# Interface mutations in a minibinder against D-fructose-6-phosphate amidotransferase

The target was D-fructose-6-phosphate amidotransferase from Chloroflexota, or possibly a single domain of it.

Target sequence: MSAYVVANVSINDPESYKSYSSQVPDTIAMYGGKFLVRGGGSKVLEGEWEPARTVIIEFPDMDSLNNWYYSKEYQAIIGIRETAATSNVFVVEGV

Starting binder sequence: GPESKEEMLARLKRIMEDPNGEEEARRALEEWVKQVSPADAEEATDWLDILINVARRERRKAQ

Co-folded model of the target and the binder:
């Protein structure tokens, strides 16, 4: 089963966030990940949602996703995102 | 040759300083990405999406 990272990101420091975001593609590729959504336009259809940058990353399975998230490579840059932005991040299995 | 990646990133930022700049920024990026590597195109596209997201949030805060 494919696995997905879903993130909503409110960017406070765009220059710092860019330095983080430019490094992410190489980290996800190492574990078979690919972007499905990377900051595209969005709108709320229902519910009380704060519009934000949405990112969705697909991995081959949950083990690959976990290996990426806790990897040395991703953990080296996660602090930049945490400083530059306020994020909600969760993971979910696909069909 | 085309603008360097640094030049394009800076130009997108300048265009987006105008509250009405989004369309101009998209057109500039569309032409530039035809002339550069896929990796550079991806990075510049992501930068514009970052700038647009920030600009739209700032407009919501001002209302």
């Amino acid at each position: 089963m494919s696995a997905y990272v879903v993130a909503n990101v409110s960017i406070n420091d765009p220059e710092s966030y860019k330095s983080y975001s430019s490094q992410v593609p190489d980290t996800i590729a190492m574990y078979g990940g690919k972007f499905l959504v990377r900051g595209g336009g969005s709108k709320v259809l229902e519910g009380e949602w704060e519009p934000a940058r949405t990112v969705i990353i697909e991995f081959p399975d949950m083990d690959s996703l976990n290996n990426w998230y806790y990897s040395k490579e991703y953990q080296a840059i996660i602090g930049i995102r945490e400083t530059a932005a306020t994020s909600n991040v969760f993971v979910v299995e696909g069909v | 040759g085309p603008e360097s990646k640094e030049e394009m990133l800076a130009r997108l930022k300048r265009i987006m300083e105008d509250p009405n700049g989004e369309e101009e920024a998209r057109r500039a990026l569309e032409e530039w990405v035809k002339q550069v590597s896929p990796a550079d195109a991806e990075e510049a596209t992501d930068w514009l999406d970052i700038l647009i997201n920030v600009a739209r949030r700032e407009r919501r805060k001002a209302q």

All structures and effects on binding described here were computed, and remain predictions until tested by experiment.

1. The starting design, the initial parent, received E43L and N53H in helix 3, where E43 rested against target S22 and N53 against target R53. Predicted affinity was essentially unchanged, and the parent was kept. L43 only grazed S22, while H53 spread across target I11, A52 and R53. The mutations may have offset each other, or neither may have mattered much.

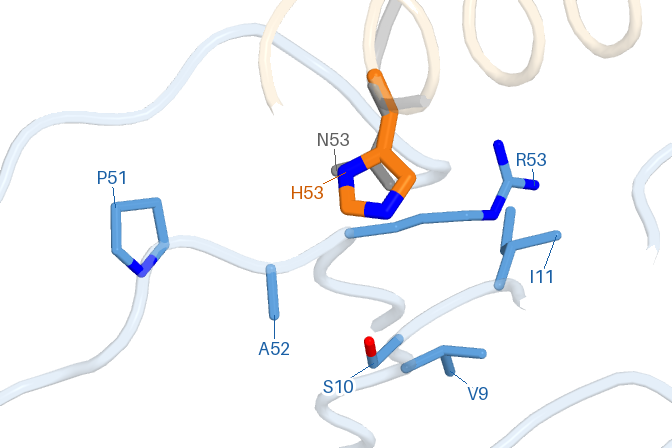
N53H among target V9, S10, I11, P51, A52 and R53, with the old side chain gray, the new one orange and target residues blue. Here and below, any dashes link polar atoms that lie close in one sampled model; the text goes by what most predictions agree on, which may be fewer bonds.

2. D46E lengthened a helix 3 aspartate that hydrogen-bonded to target S21 and formed salt bridges with target R38 and R53. Predicted affinity fell sharply. E46 kept those partners, but contacts shifted elsewhere: binder E43 and N53 gained interactions, while R57 and R60 lost hydrogen bonds to target S10 and P51, respectively. Accommodating the extra methylene probably disturbed the seating of the helix.

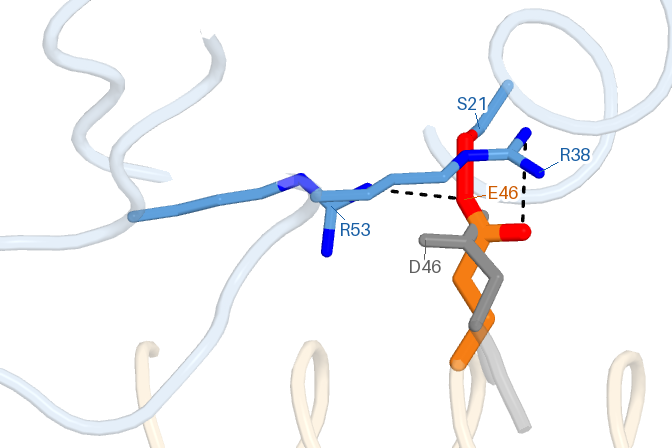
D46E beside target S21, R38 and R53.

3. W47Y and R57Q were combined in helix 3. W47 lay against target P14, E15 and K18, and R57 hydrogen-bonded to target S10 and the I11 backbone. The modelled interface improved, and this variant became the parent. Y47 gave up P14 but added a hydrogen bond to E15, while Q57 kept the backbone bond and rested against S10. A phenolic hydroxyl suits a neighbouring carboxylate, although the gain could not be assigned to either mutation.

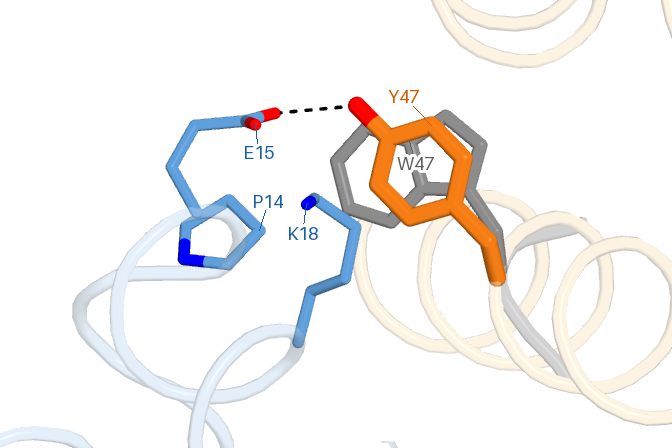
W47Y beside target P14, E15 and K18.

4. K13E in helix 1 and E42D in helix 3 altered residues that formed salt bridges with target E15 and R38, respectively. The result was a predicted loss. E13 placed a negative charge near E15, the shorter D42 scarcely reached R38, and binder Y47 lost its hold on E15. Both charge repulsion and insufficient reach may have contributed.

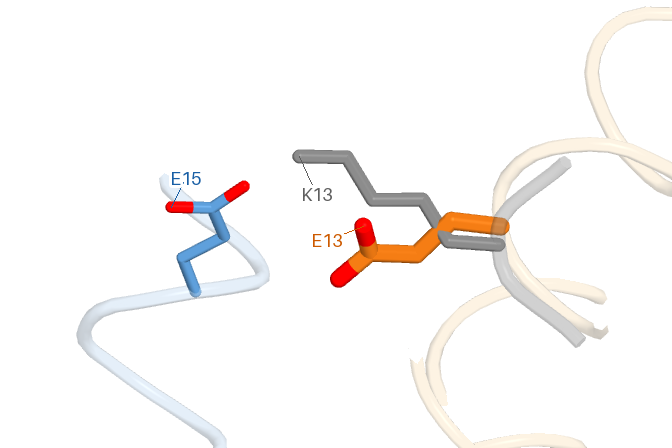
K13E opposite target E15.

5. D46E was paired with R56Y, also in helix 3. D46 engaged target S21, R38 and R53, whereas R56 only brushed target G41 and S42. The variant was inferior by the score. E46 retained its polar partners, Y56 made only marginal contact, and binder D49 moved off target G39. The loss agreed with trial 2, though it was smaller and the tyrosine's role was unresolved.

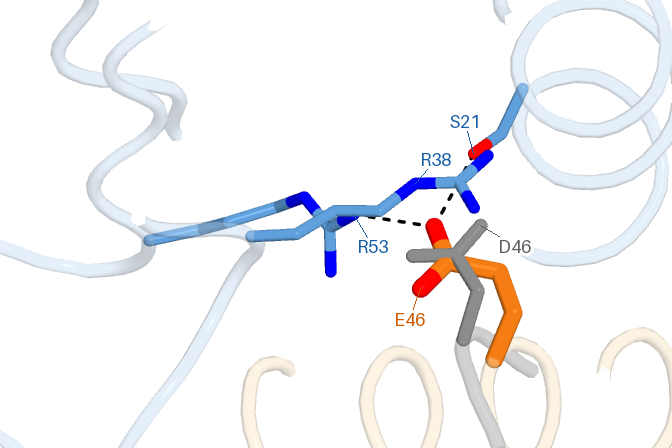
D46E with target S21, R38 and R53.

6. N53Q extended a binder amide that hydrogen-bonded to the backbone of target G39 and lay against target R53. Predicted affinity held roughly level, so the parent stayed. Q53 touched target I11, A52 and R53 but lacked the bond to G39, suggesting an even trade of a hydrogen bond for broader packing.

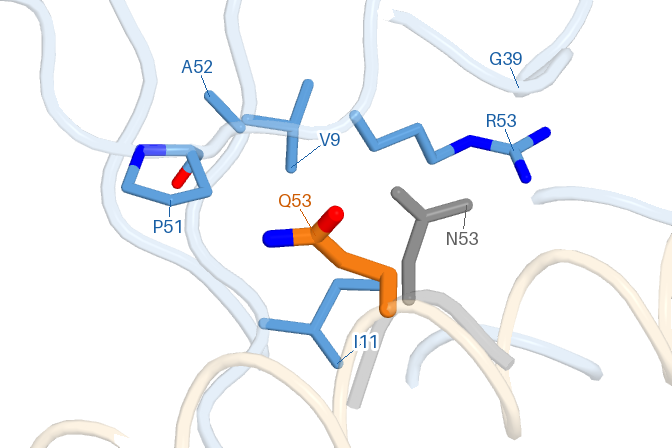
N53Q among target V9, I11, G39, P51, A52 and R53.

7. E43L and Y47D replaced the glutamate beside target S22 and the tyrosine that engaged target E15 and K18. The modelled interface deteriorated markedly. L43 still met S22, but D47 touched only K18, and binder I50 lost target P14. Exchanging a ring for a short acid near E15 seemed the likelier cause, since E43L had been tolerated in trial 1, but neither mutation was tested alone.

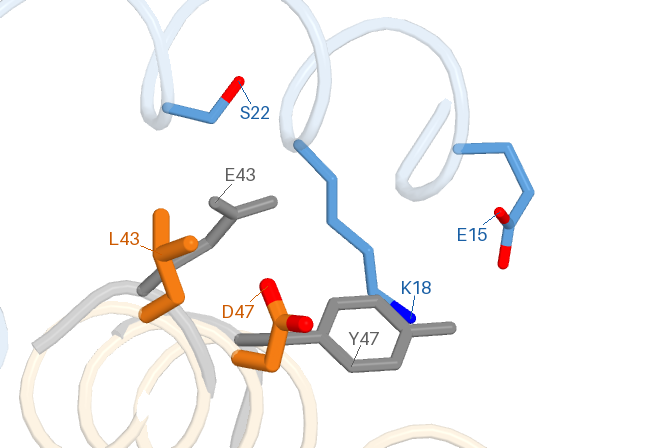
Y47D and E43L with target E15, K18 and S22.

8. R60F changed an arginine near the end of helix 3 that leaned on target P51. Predicted affinity rose, and the mutation was carried forward. F60 covered target E50 as well as P51, and binder R56 gained a hydrogen bond to target S42. Aromatic rings often stack well on proline, which plausibly explained the benefit.

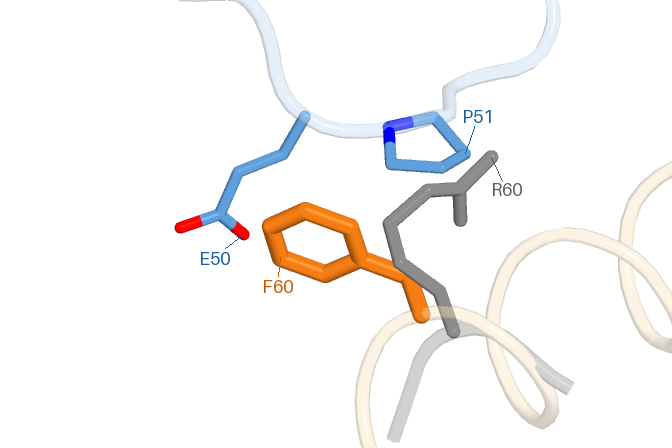
R60F beside target E50 and P51.

9. D49S removed a helix 3 carboxylate that sat against target G39. The variant was superior by the score and became the parent. S49 hydrogen-bonded to target R53, as binder N53 now did too. The small hydroxyl apparently fitted this polar patch better than the aspartate, which had formed no salt bridge.

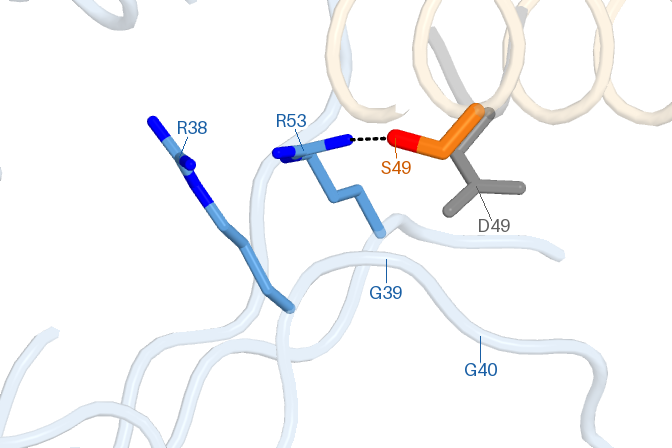
D49S among target R38, G39, G40 and R53.

10. D46E was made alone in the new parent, where D46 still held target S21, R38 and R53. A large predicted loss followed. E46 preserved these interactions, and binder E43 exchanged target S22 for a salt bridge with target K18. The contacts did not explain so large a penalty, though strain from the longer side chain was possible.

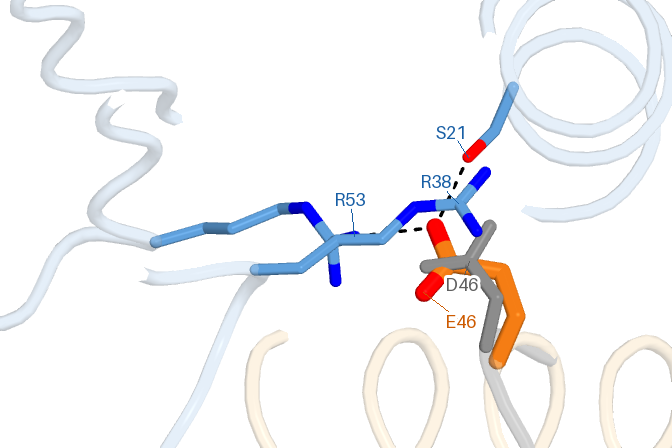
D46E facing target S21, R38 and R53.

11. E43D and F60I altered the residues lying against target S22 and target E50 and P51, respectively. There was no clear predicted gain or loss, and neither mutation was retained. D43 formed a salt bridge with target K18 and a hydrogen bond to S22, while I60 kept only P51. New polar contacts may have balanced lost packing, or an aliphatic group may have sufficed against the proline.

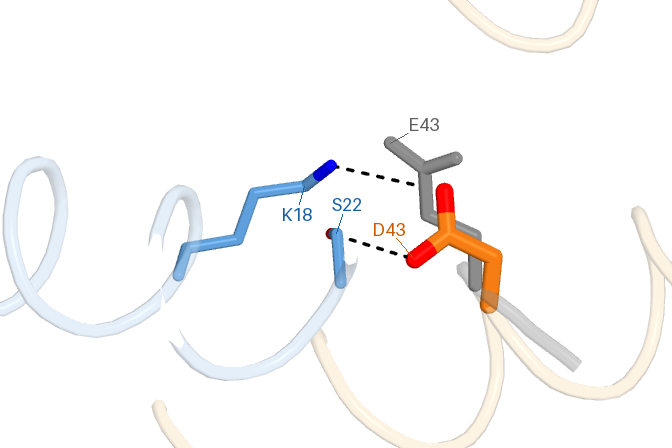
E43D beside target K18 and S22.

12. D46N neutralised the aspartate paired with target R38 and R53, and R56A truncated an arginine that, in this model, skimmed target G40 to S42 and P51. The pair was expected to reduce affinity. N46 hydrogen-bonded to target S21, R38 and R53 without salt bridges, and A56 barely reached P51. This suggested that charge mattered at position 46, although R56A could have shared responsibility.

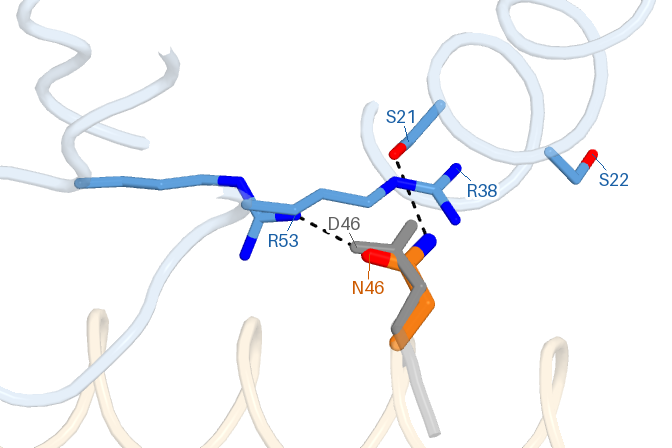
D46N with target S21, S22, R38 and R53.

13. E43R reversed the charge beside target S22, while S49D replaced the serine bonded to target R53. Predicted affinity fell. R43 still touched S22, but D49 returned to target G39, and neither it nor binder N53 hydrogen-bonded to R53. This mirrored trial 9, so the reversion probably contributed, while the effect of E43R remained unknown.

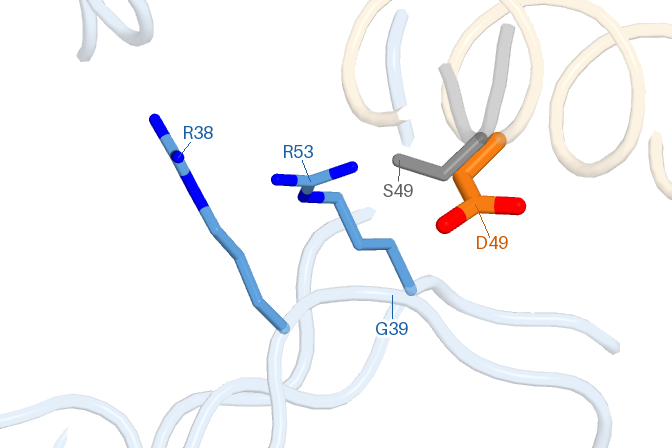
S49D beside target R38, G39 and R53.

14. Q57L substituted a nonpolar side chain for the glutamine that touched target S10 and hydrogen-bonded to the target I11 backbone. The variant was far inferior by the score. L57 kept the S10 contact but could not make the hydrogen bond, and binder N53 lost its bond to target R53. Arginine and glutamine had both satisfied the I11 backbone, which probably needed a polar partner.

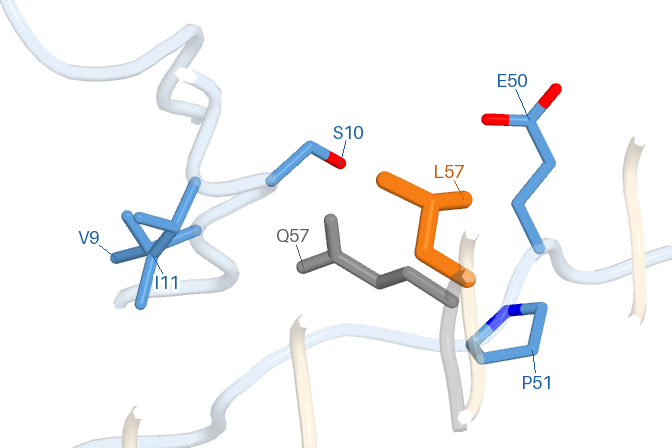
Q57L among target V9, S10, I11, E50 and P51.

15. L9Q in helix 1 accompanied N53Q. L9 had rested on target K18, and N53 had hydrogen-bonded to target G39 and R53. The combination was expected to enhance affinity and became the parent. Q9 hardly touched K18, whereas Q53 lay against target I11, A52 and R53 and bonded to the backbone of target P51 and R53. These bonds were absent in trial 6, so the intervening mutations may have helped position the glutamine, but a contribution from L9Q could not be excluded.

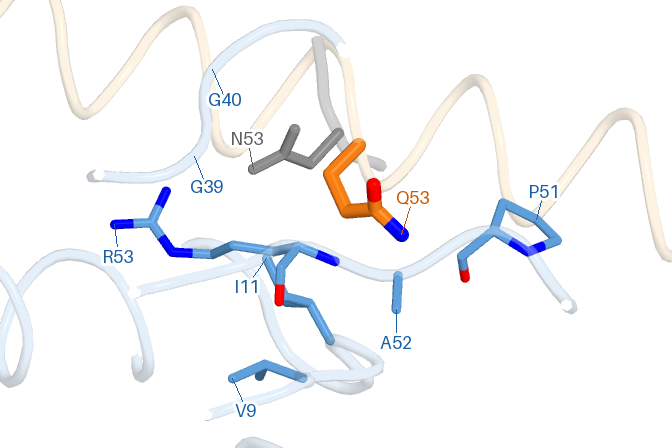
N53Q with target V9, I11, G39, G40, P51, A52 and R53.

16. R56K exchanged an arginine that now hydrogen-bonded to target S42 and lay against target P51. The variant was comparable by the score, and R56 was kept. K56 only skirted target G41, S42 and P51, implying that the arginine's contacts added little.

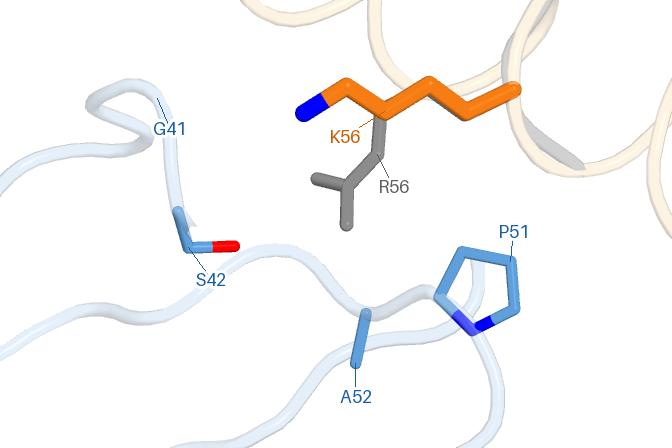
R56K near target G41, S42, P51 and A52.

17. I50Y enlarged a helix 3 residue nestled among target I11, P14, Y17 and K18. Predicted affinity dropped steeply. The complex could not be modelled reliably, so no new contacts could be assigned. The tyrosine was presumably too bulky or polar for a largely nonpolar site that accommodated isoleucine.

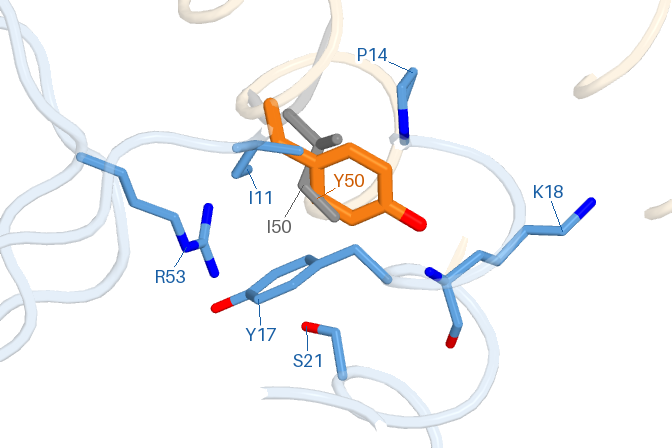
I50Y with target I11, P14, Y17, K18, S21 and R53.

18. S49D and Q53H were made together. S49 hydrogen-bonded to target R53, and Q53 to the backbone of target P51 and R53. The modelled interface deteriorated. D49 touched only target G39 and H53 only target R53, without any of these bonds. Loss of this polar network was the likely reason, though the share of each mutation was unclear.

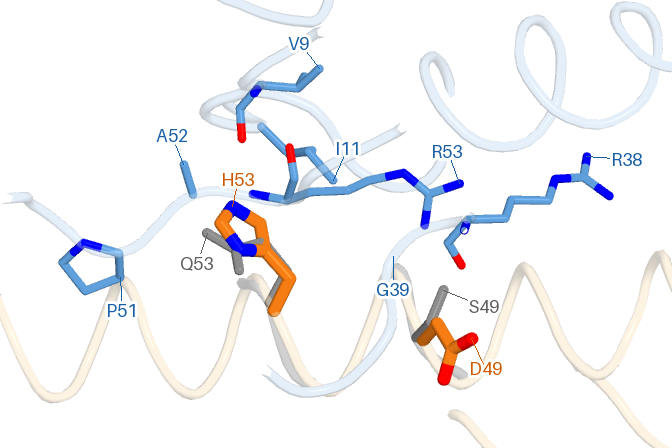
Q53H and S49D among target V9, I11, R38, G39, P51, A52 and R53.

19. K13Y replaced the lysine paired with target E15, and D46G removed the side chain engaging target S21, R38 and R53. The predicted loss was large. Y13 merely brushed E15, and G46 made no lasting contact. The missing salt bridges probably accounted for much of this, and glycine may also have weakened helix 3, but the two mutations were not separated.

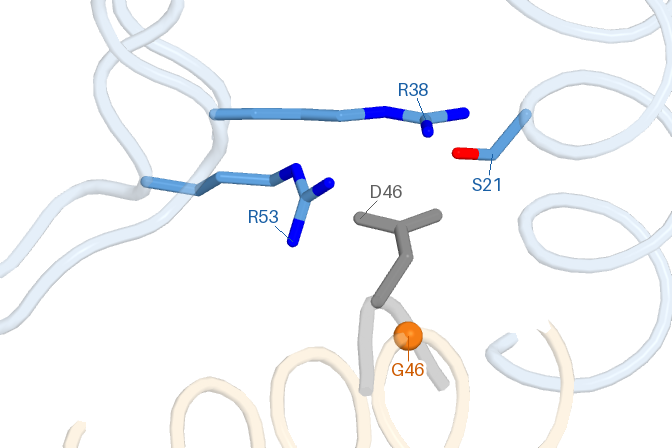
D46G opposite target S21, R38 and R53.

The best design came from trial 15 and carried L9Q, W47Y, D49S, N53Q, R57Q and R60F. It was far superior to the starting design by the score, and its interface was predicted with confidence.

Final binder sequence: GPESKEEMQARLKRIMEDPNGEEEARRALEEWVKQVSPADAEEATDYLSILIQVARQERFKAQ

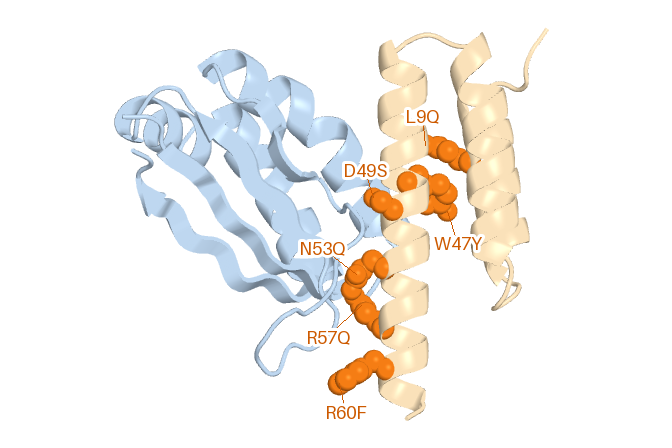
The final complex, with the target pale blue, the binder pale orange and side chains that differ from the start as orange spheres.

Taken together, the predictions favoured an interface carried by helix 3. At its centre they preferred aspartate at binder position 46, short and charged, against target S21, R38 and R53. Compact nonpolar residues covered target I11 and P14, namely I50 and the unvaried V54. Single mutations supported serine at 49 for target R53, a hydrogen-bonding side chain such as glutamine at 57 for the target I11 backbone, and phenylalanine at 60 for target P51. Paired mutations gave more tentative support to tyrosine at 47 and lysine at 13 beside target E15, glutamate at 42 beside target R38, and glutamine at 53 along the target backbone. Positions 43 and 56 appeared more permissive.

The predictions disfavoured lengthening D46 even when its contacts survived, placing tyrosine at 50, restoring the acid at 49 and making 57 nonpolar. With less certainty, they also weighed against removing the charge at 46 and bringing acidic side chains close to target E15.